Mutating a nanobody against an Entomospira HPr protein

The target is an HPr family phosphocarrier protein from Entomospira.

Target sequence: MVHEKVTIIDPIGLHARPTSILVNEAKKYESKMTIRYGEKEASLVAMLKVLALAVAEGAEVEISAEGSDEEDALKGVIAVMKSNNLI

Starting nanobody, numbered sequentially: QVKLQESGGGLVQPGGSLRLSCASSVPISSMAVMGWYRQAPGKQRELVAGILRSGSTHYADSVKGRFTISRDDAKNTVFLQMNSLTTEDTAVYYCNAFLRTRVVEADYWGQGTQVTVSS

Predicted starting complex, target first:
């Protein structure tokens, strides 16, 4: 399992558009990916559960991946977050 | 124990409309999110629409502009208005409720209602 902590800089947080970007990227990998916010977590392929985390601007979250492609999965999701100015 | 009961499915011609209902045995205001999913033969179950406790809604791209999710807290019921139906909308539609408290996370599913779009 690999993981990385990131801070959300999108002014509205992880609203529908940025969450869709994360979910679509996470679906490309075989690894199970999760996002954790405080004591709550959600699978990165469960769009509604990620939205329900209500991650705001400035929030620290942890992205985790576990599986055969876990390093590629984590790098890919982080890269998409950076390229879309989410972190 | 939370029970969800779907109704409103049936046979409809292309271009037609249906309204699905999902009645809950407990207050729907207690759920973090309520959603509609569908599963066509030979396919995986997919998200159709969701409504958060805040009232915010989300739709799959394939149904945006045609489907509307709504809720009536007084009736403990969530609705899915489906307009401009096509044969691609044929599936079993499932209601889902997600409960999240400090100590409990649980999904509840209805038994499903069949929607068939056929000429």
């Amino acid at each position: 399992m690999v993981h990385e902590k990131v801070t959300i800089i999108d002014p509205i947080g992880l609203h529908a558009r940025p969450t869709s970007i994360l979910v679509n990227e996470a679906k490309k990998y075989e690894s199970k990916m999760t996002i954790r916010y405080g004591e709550k977590e959600a699978s990165l392929v469960a769009m509604l559960k990620v939205l329900a985390l209500a991650v705001a601007e400035g929030a620290e979250v942890e992205i985790s991946a576990e599986g055969s492609d876990e390093e590629d999965a984590l790098k890919g999701v982080i890269a998409v977050m950076k390229s879309n100015n989410l972190i | 124990q939370v029970k969800l009961q779907e109704s409103g499915g049936g046979l409809v011609q292309p271009g037609g409309s249906l309204r699905l209902s999902c009645a809950s045995s407990v207050p729907i205001s207690s759920m973090a999110v309520m959603g509609w999913y569908r599963q066509a033969p030979g396919k995986q179950r997919e998200l159709v629409a969701g409504i958060l406790r805040s009232g915010s809604t989300h739709y799959a791209d394939s149904v945006k502009g045609r489907f509307t999710i709504s809720r009536d807290d007084a009736k403990n019921t969530v609705f899915l208005q489906m307009n401009s139906l096509t044969t691609e909308d044929t599936a079993v539609y499932y209601c889902n409720a997600f409960l999240r408290t400090r100590v409990v996370e649980a999904d509840y599913w209805g038994q499903g209602t069949q929607v068939t779009v056929s000429s």

Every structure and outcome here is a computed view of the interface, not a laboratory finding.

1. V33->S/G50->Y/R100->F alters all three binder CDRs. V33 rests on the target's helical L48, G50 grazes it, and R100 lies against target K40 while hydrogen-bonding to the E41 backbone. The mutant ranks far lower than the start, our current lead. No reliable pose emerges; a polar serine and a bulky tyrosine may both be awkward neighbours for that leucine.

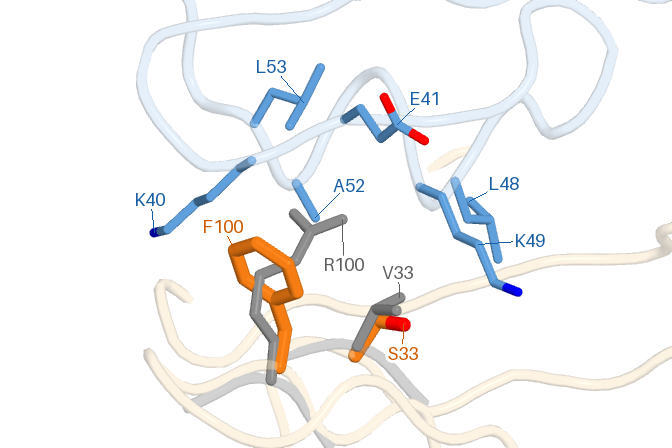
R100->F and V33->S overlaid on the earlier pose near target K40, E41 and L48, with old side chains gray, new ones orange and target residues blue. Here and below, any dashes link polar atoms that lie close in one sampled model; the text goes by what most predictions agree on, which may be fewer bonds.

2. V33->F/G50->M/F98->W/R100->S changes the same positions plus F98, a CDR3 residue leaning on target K49. It ranks much worse, and its placement is uncertain. Three side chains grow around target L48 and K49, so crowding is plausible.

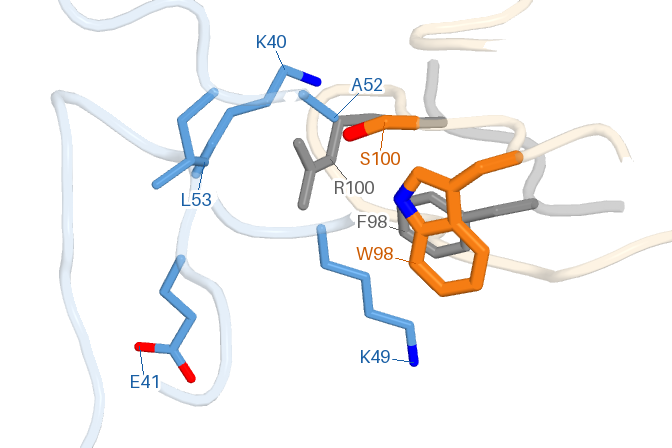
R100->S and F98->W with target K40, E41 and K49.

3. In I28->V/R100->Q/E105->D, I28 has no lasting contact, R100 holds target K40 and E41, and E105 brushes E41. The rank is essentially unchanged, and the current lead stays. Q100 keeps K40 but loses the backbone hydrogen bond, V28 and D105 make no steady contact, and binder L52 gains target A52. Arginine's charge appears dispensable.

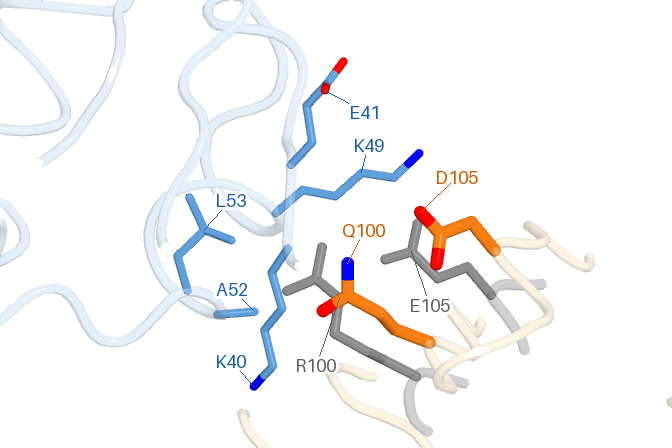
R100->Q and E105->D with target K40, E41 and K49.

4. V33->Y/F98->M/D107->T replaces V33, on target L48, and two partners of target K49: the F98 ring and D107, which forms a salt bridge. This mutant ranks far worse, with no dependable pose. A lysine offers a hydrocarbon stem and a charged tip, and the mutations may weaken the hold on both.

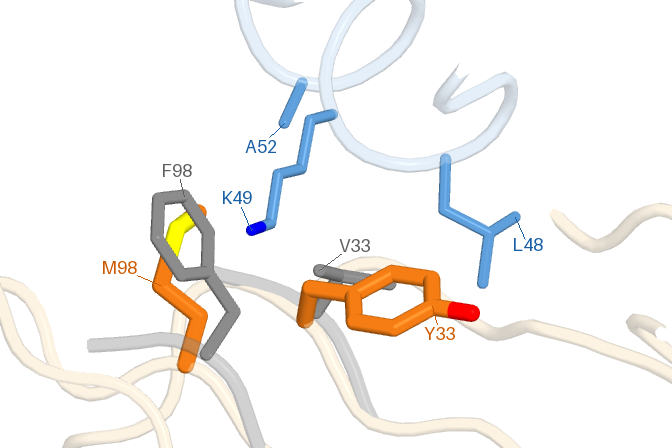
V33->Y and F98->M overlaid on the earlier pose beside target L48 and K49.

5. V33->F/L52->M/F98->L/D107->V revisits those three sites and adds CDR2's L52, which touches target L51. The result ranks lower and cannot be placed confidently. Every new side chain is hydrophobic, which suggests that oiliness cannot substitute for shape or a charge pair.

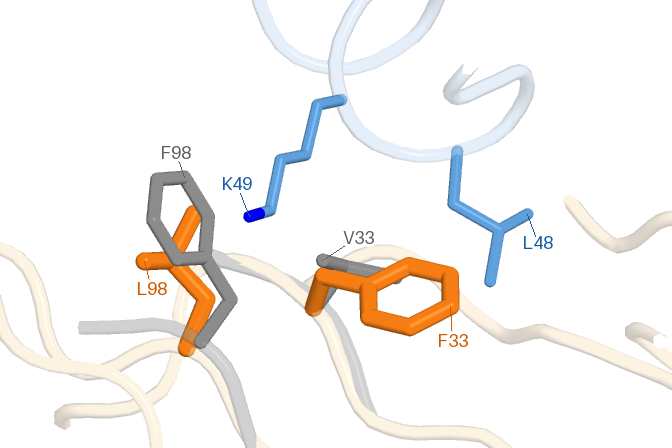
V33->F and F98->L overlaid on the earlier pose beside target L48 and K49.

6. V33->F/H58->F/R100->F/D107->V includes CDR2's H58, which covers target M47, L48 and L51; the others touch target L48, K40/E41 and K49, respectively. It ranks much lower, without a trustworthy pose. Bulk at 33 and the removal of D107's charge are recurring suspects, though neither is isolated.

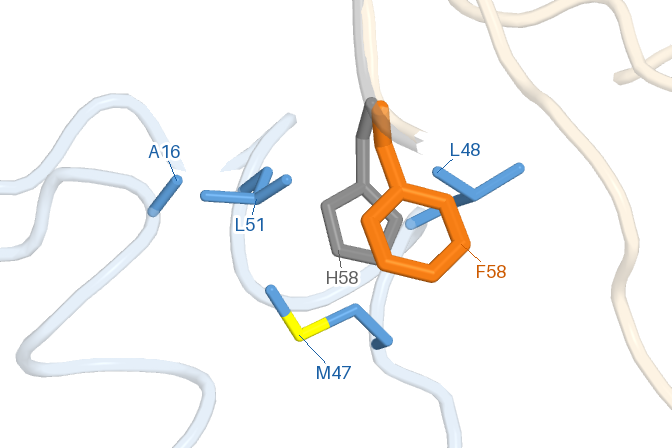
H58->F overlaid on the earlier pose near target M47, L48 and L51.

7. V33->T/L52->I/F98->I exchanges residues lying on target L48, L51 and K49, respectively. The mutant ranks far below the current lead, and its docking is unresolved. Threonine is about valine's size and isoleucine matches leucine's, so polarity, branching or the missing ring may matter.

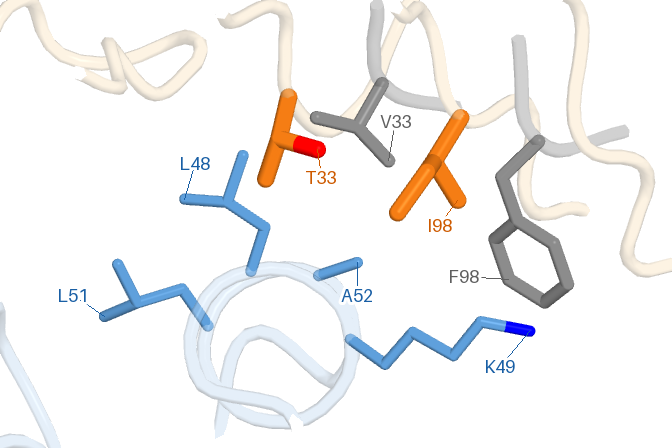
V33->T and F98->I with target L48, K49 and L51.

8. With G50->N/F98->L/R100->K/E105->D, we change light contacts with target L48 and E41, from G50 and E105, and firmer ones with K49 and K40, from F98 and R100. The ranking is far worse, and no convincing pose appears. Position 50 may lack room for a side chain, or leucine may cover K49 poorly.

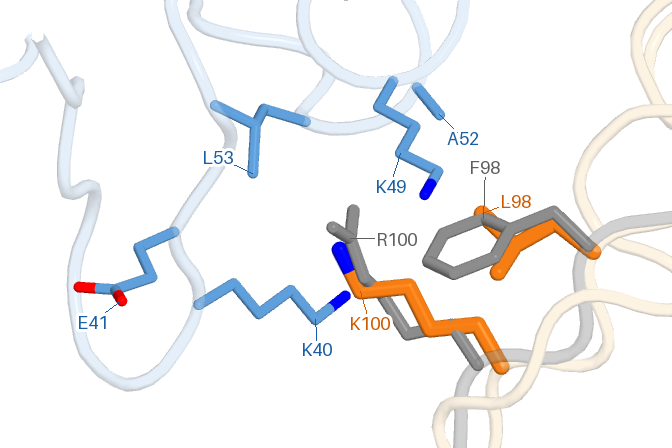
R100->K and F98->L overlaid on the earlier pose near target K40, E41 and K49.

9. Of the residues changed in I28->V/T57->I/R100->Q/V103->Y, only R100 steadily touches the target, at K40 and E41. This one ranks worse. Q100 again keeps only K40, and the others stay clear. Mutant 3 tolerated V28 and Q100, so I57 or Y103 may contribute, but the contacts do not explain how.

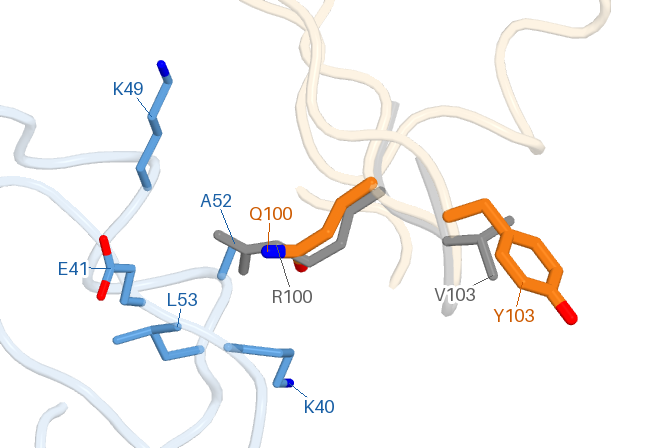
R100->Q and V103->Y with target K40 and E41.

10. H58->Y/R100->W/V103->G/E105->D alters H58, on target M47, L48 and L51, and three CDR3 residues: R100 on K40 and E41, the uninvolved V103, and E105, grazing E41. The mutant ranks higher and becomes the current lead, carrying all four mutations. Y58 keeps the same partners, while W100 spans the target's strand residues K40 and E41 and helical A52 and L53. D105 forms a salt bridge with target K49, G103 skims E39 and E41, and binder V33 and L52 reach A52. The broad indole plausibly helps by bridging strand and helix, although credit is shared.

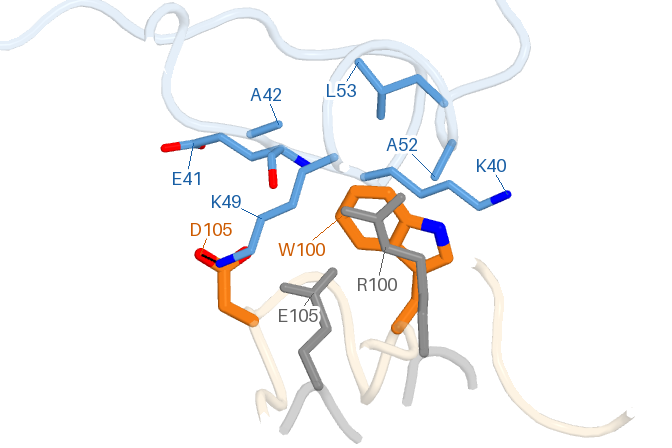
R100->W and E105->D with target K40, E41, K49, A52 and L53.

11. Y58->K/W100->F/G103->D/D105->K changes those same residues: Y58 on the target helix, W100 between helix and strand, G103 near E39 and E41, and D105 on K49. It ranks far lower, with no credible pose. Charge offers a likely explanation: K105 would face a lysine, D103 two glutamates, and K58 a hydrophobic patch.

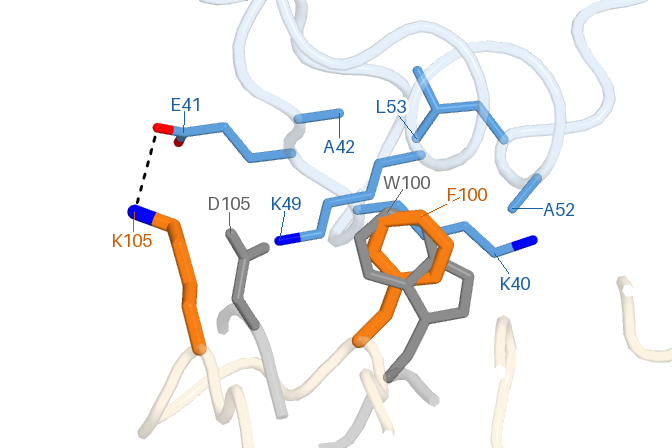
W100->F and D105->K with target K40, K49, A52 and L53.

12. In G35->S/Y58->I/F98->L/D105->Y, CDR1's G35 just reaches target L48, Y58 covers M47, L48 and L51, and F98 and D105 hold K49. A much worse rank follows, and the pose is unsettled. Losing the flat rings at 58 and 98 may spoil the fit to the helix.

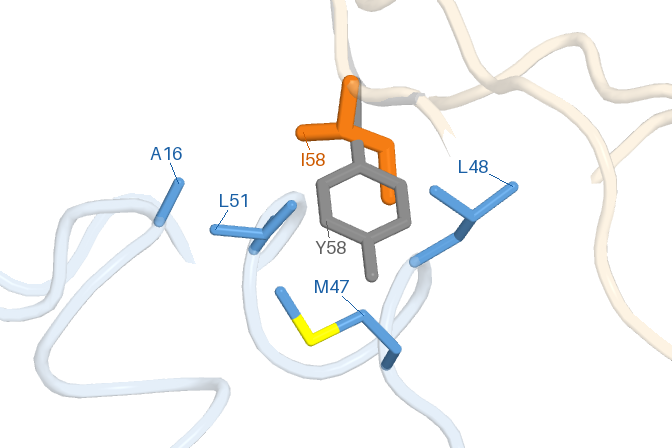
Y58->I overlaid on the earlier pose near target M47, L48 and L51.

13. T57->I/Y58->H/V104->M/D105->G changes two residues without steady contacts, T57 and V104, along with Y58 on the target helix and D105, paired with K49. The mutant ranks better, and all four mutations enter the current lead. M104 now lies along target E41, A42 and S43, and binder G103 forms a backbone-to-backbone hydrogen bond with E41. H58 retains the helix contacts, I57 and G105 make none, and binder V33 and L52 release target A52. A closer fit to the strand apparently outweighs the lost salt bridge.

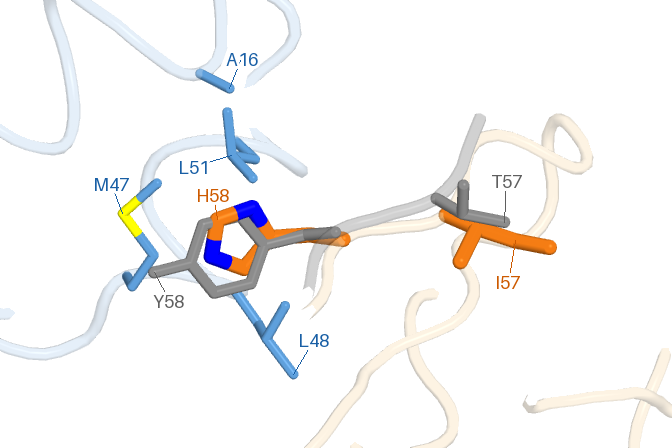
Y58->H and T57->I with target M47, L48 and L51.

14. For I57->T/H58->Y/W100->R/M104->V, the outgoing I57 is uninvolved, H58 sits on the target helix, W100 touches K40, A52 and L53, and M104 follows the strand. The combination ranks much lower. R100 keeps only target K40, and V104 merely brushes E41. T57 stays clear, Y58 preserves its partners and V33 regains target A52, so the reduced CDR3 packing is the likelier cause.

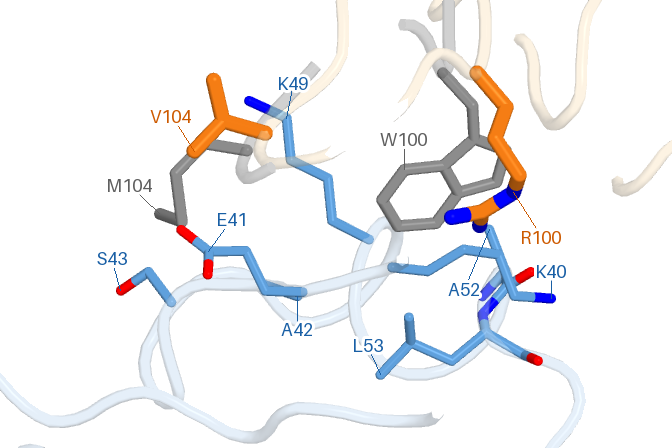
W100->R and M104->V with target K40, E41, A42, S43, A52 and L53.

15. F98->G/W100->F/G103->D replaces the ring on target K49, the indole on K40, A52 and L53, and the glycine bonded to E41. It ranks far worse. F100 keeps the indole's partners and adds K49, binder L99 gains a backbone hydrogen bond to K49, and L52 regains target A52. However, G98 hardly reaches K49, D103 leaves the strand, and M104 loses target A42. The missing ring and an acid near glutamates probably cost more than those gains repay.

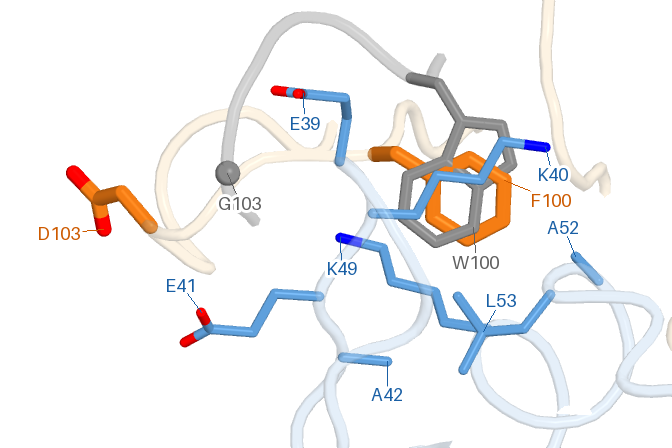
W100->F and G103->D with target E39, K40, E41, A52 and L53.

16. A32->D/V33->I/R102->G changes V33, on target L48, and two residues with no lasting contact. This mutant ranks higher and becomes the current lead with all three mutations. I33 reaches target L48, K49 and A52, G102 grazes E39, and D32 stays clear. Binder L52 regains target A52, while W100 adds K49 and a hydrogen bond to the E41 backbone. Isoleucine's extra carbon may fill space without an aromatic ring's bulk, and glycine may help CDR3 settle.

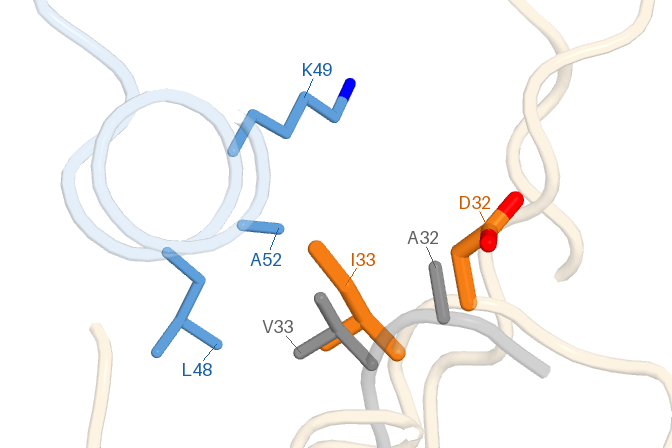
V33->I and A32->D with target L48, K49 and A52.

17. I33->V/H58->Y/W100->Q/M104->V alters I33 and H58 on the target helix, W100 between helix and strand, and M104 along the strand. The mutant ranks far lower. Y58 keeps its contacts, but V33 retains only target L48. Q100 holds K40 and the E41 hydrogen bond yet misses the helix, V104 disengages, and G103 loses its bond to E41. Glutamine was tolerable in place of arginine, but seems unable to replace tryptophan's broad surface.

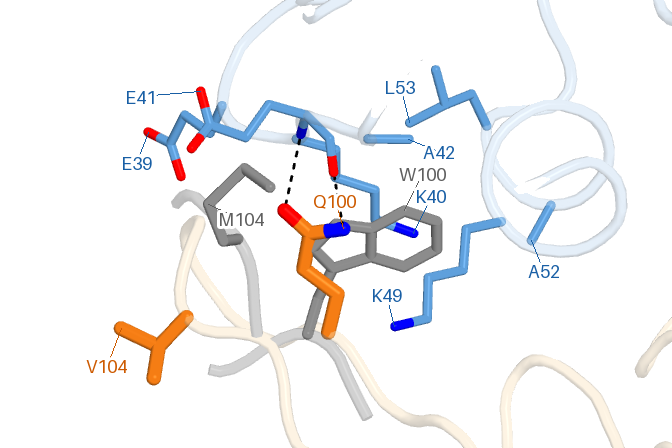
W100->Q and M104->V with target K40, E41, A42, A52 and L53.

The best design is mutant 16, which ranks far higher than the start and has a confidently predicted interface. Its net mutations are A32->D/V33->I/T57->I/R100->W/R102->G/V103->G/V104->M/E105->G.

Final sequence: QVKLQESGGGLVQPGGSLRLSCASSVPISSMDIMGWYRQAPGKQRELVAGILRSGSIHYADSVKGRFTISRDDAKNTVFLQMNSLTTEDTAVYYCNAFLWTGGMGADYWGQGTQVTVSS

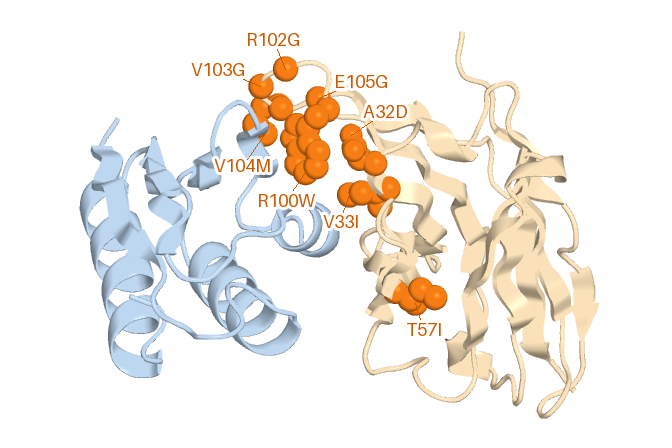
The final complex, with the target pale blue, the binder pale orange and side chains differing from the start as orange spheres.

The predictions favor a binder that covers both the target's M47–L53 helix and its neighbouring strand. On the helix, they favor a medium hydrophobic side chain at binder position 33, ideally isoleucine, leucines at framework position 47 and CDR2 position 52, and histidine or tyrosine at 58. Target K49 is best served by F98 against its side chain and D107 at its charged tip.

Toward the strand, they favor tryptophan at binder position 100 to bridge to the helix, methionine at 104 along target E41–S43, and glycine at 103, whose backbone bonds to target E39 and E41 in the final model.

They disfavor polar or aromatic residues at binder position 33, larger residues at 35 and 50, an acid at 103, and the replacement of F98 or D107. Because mutations always came in groups, these single-position preferences remain inferences.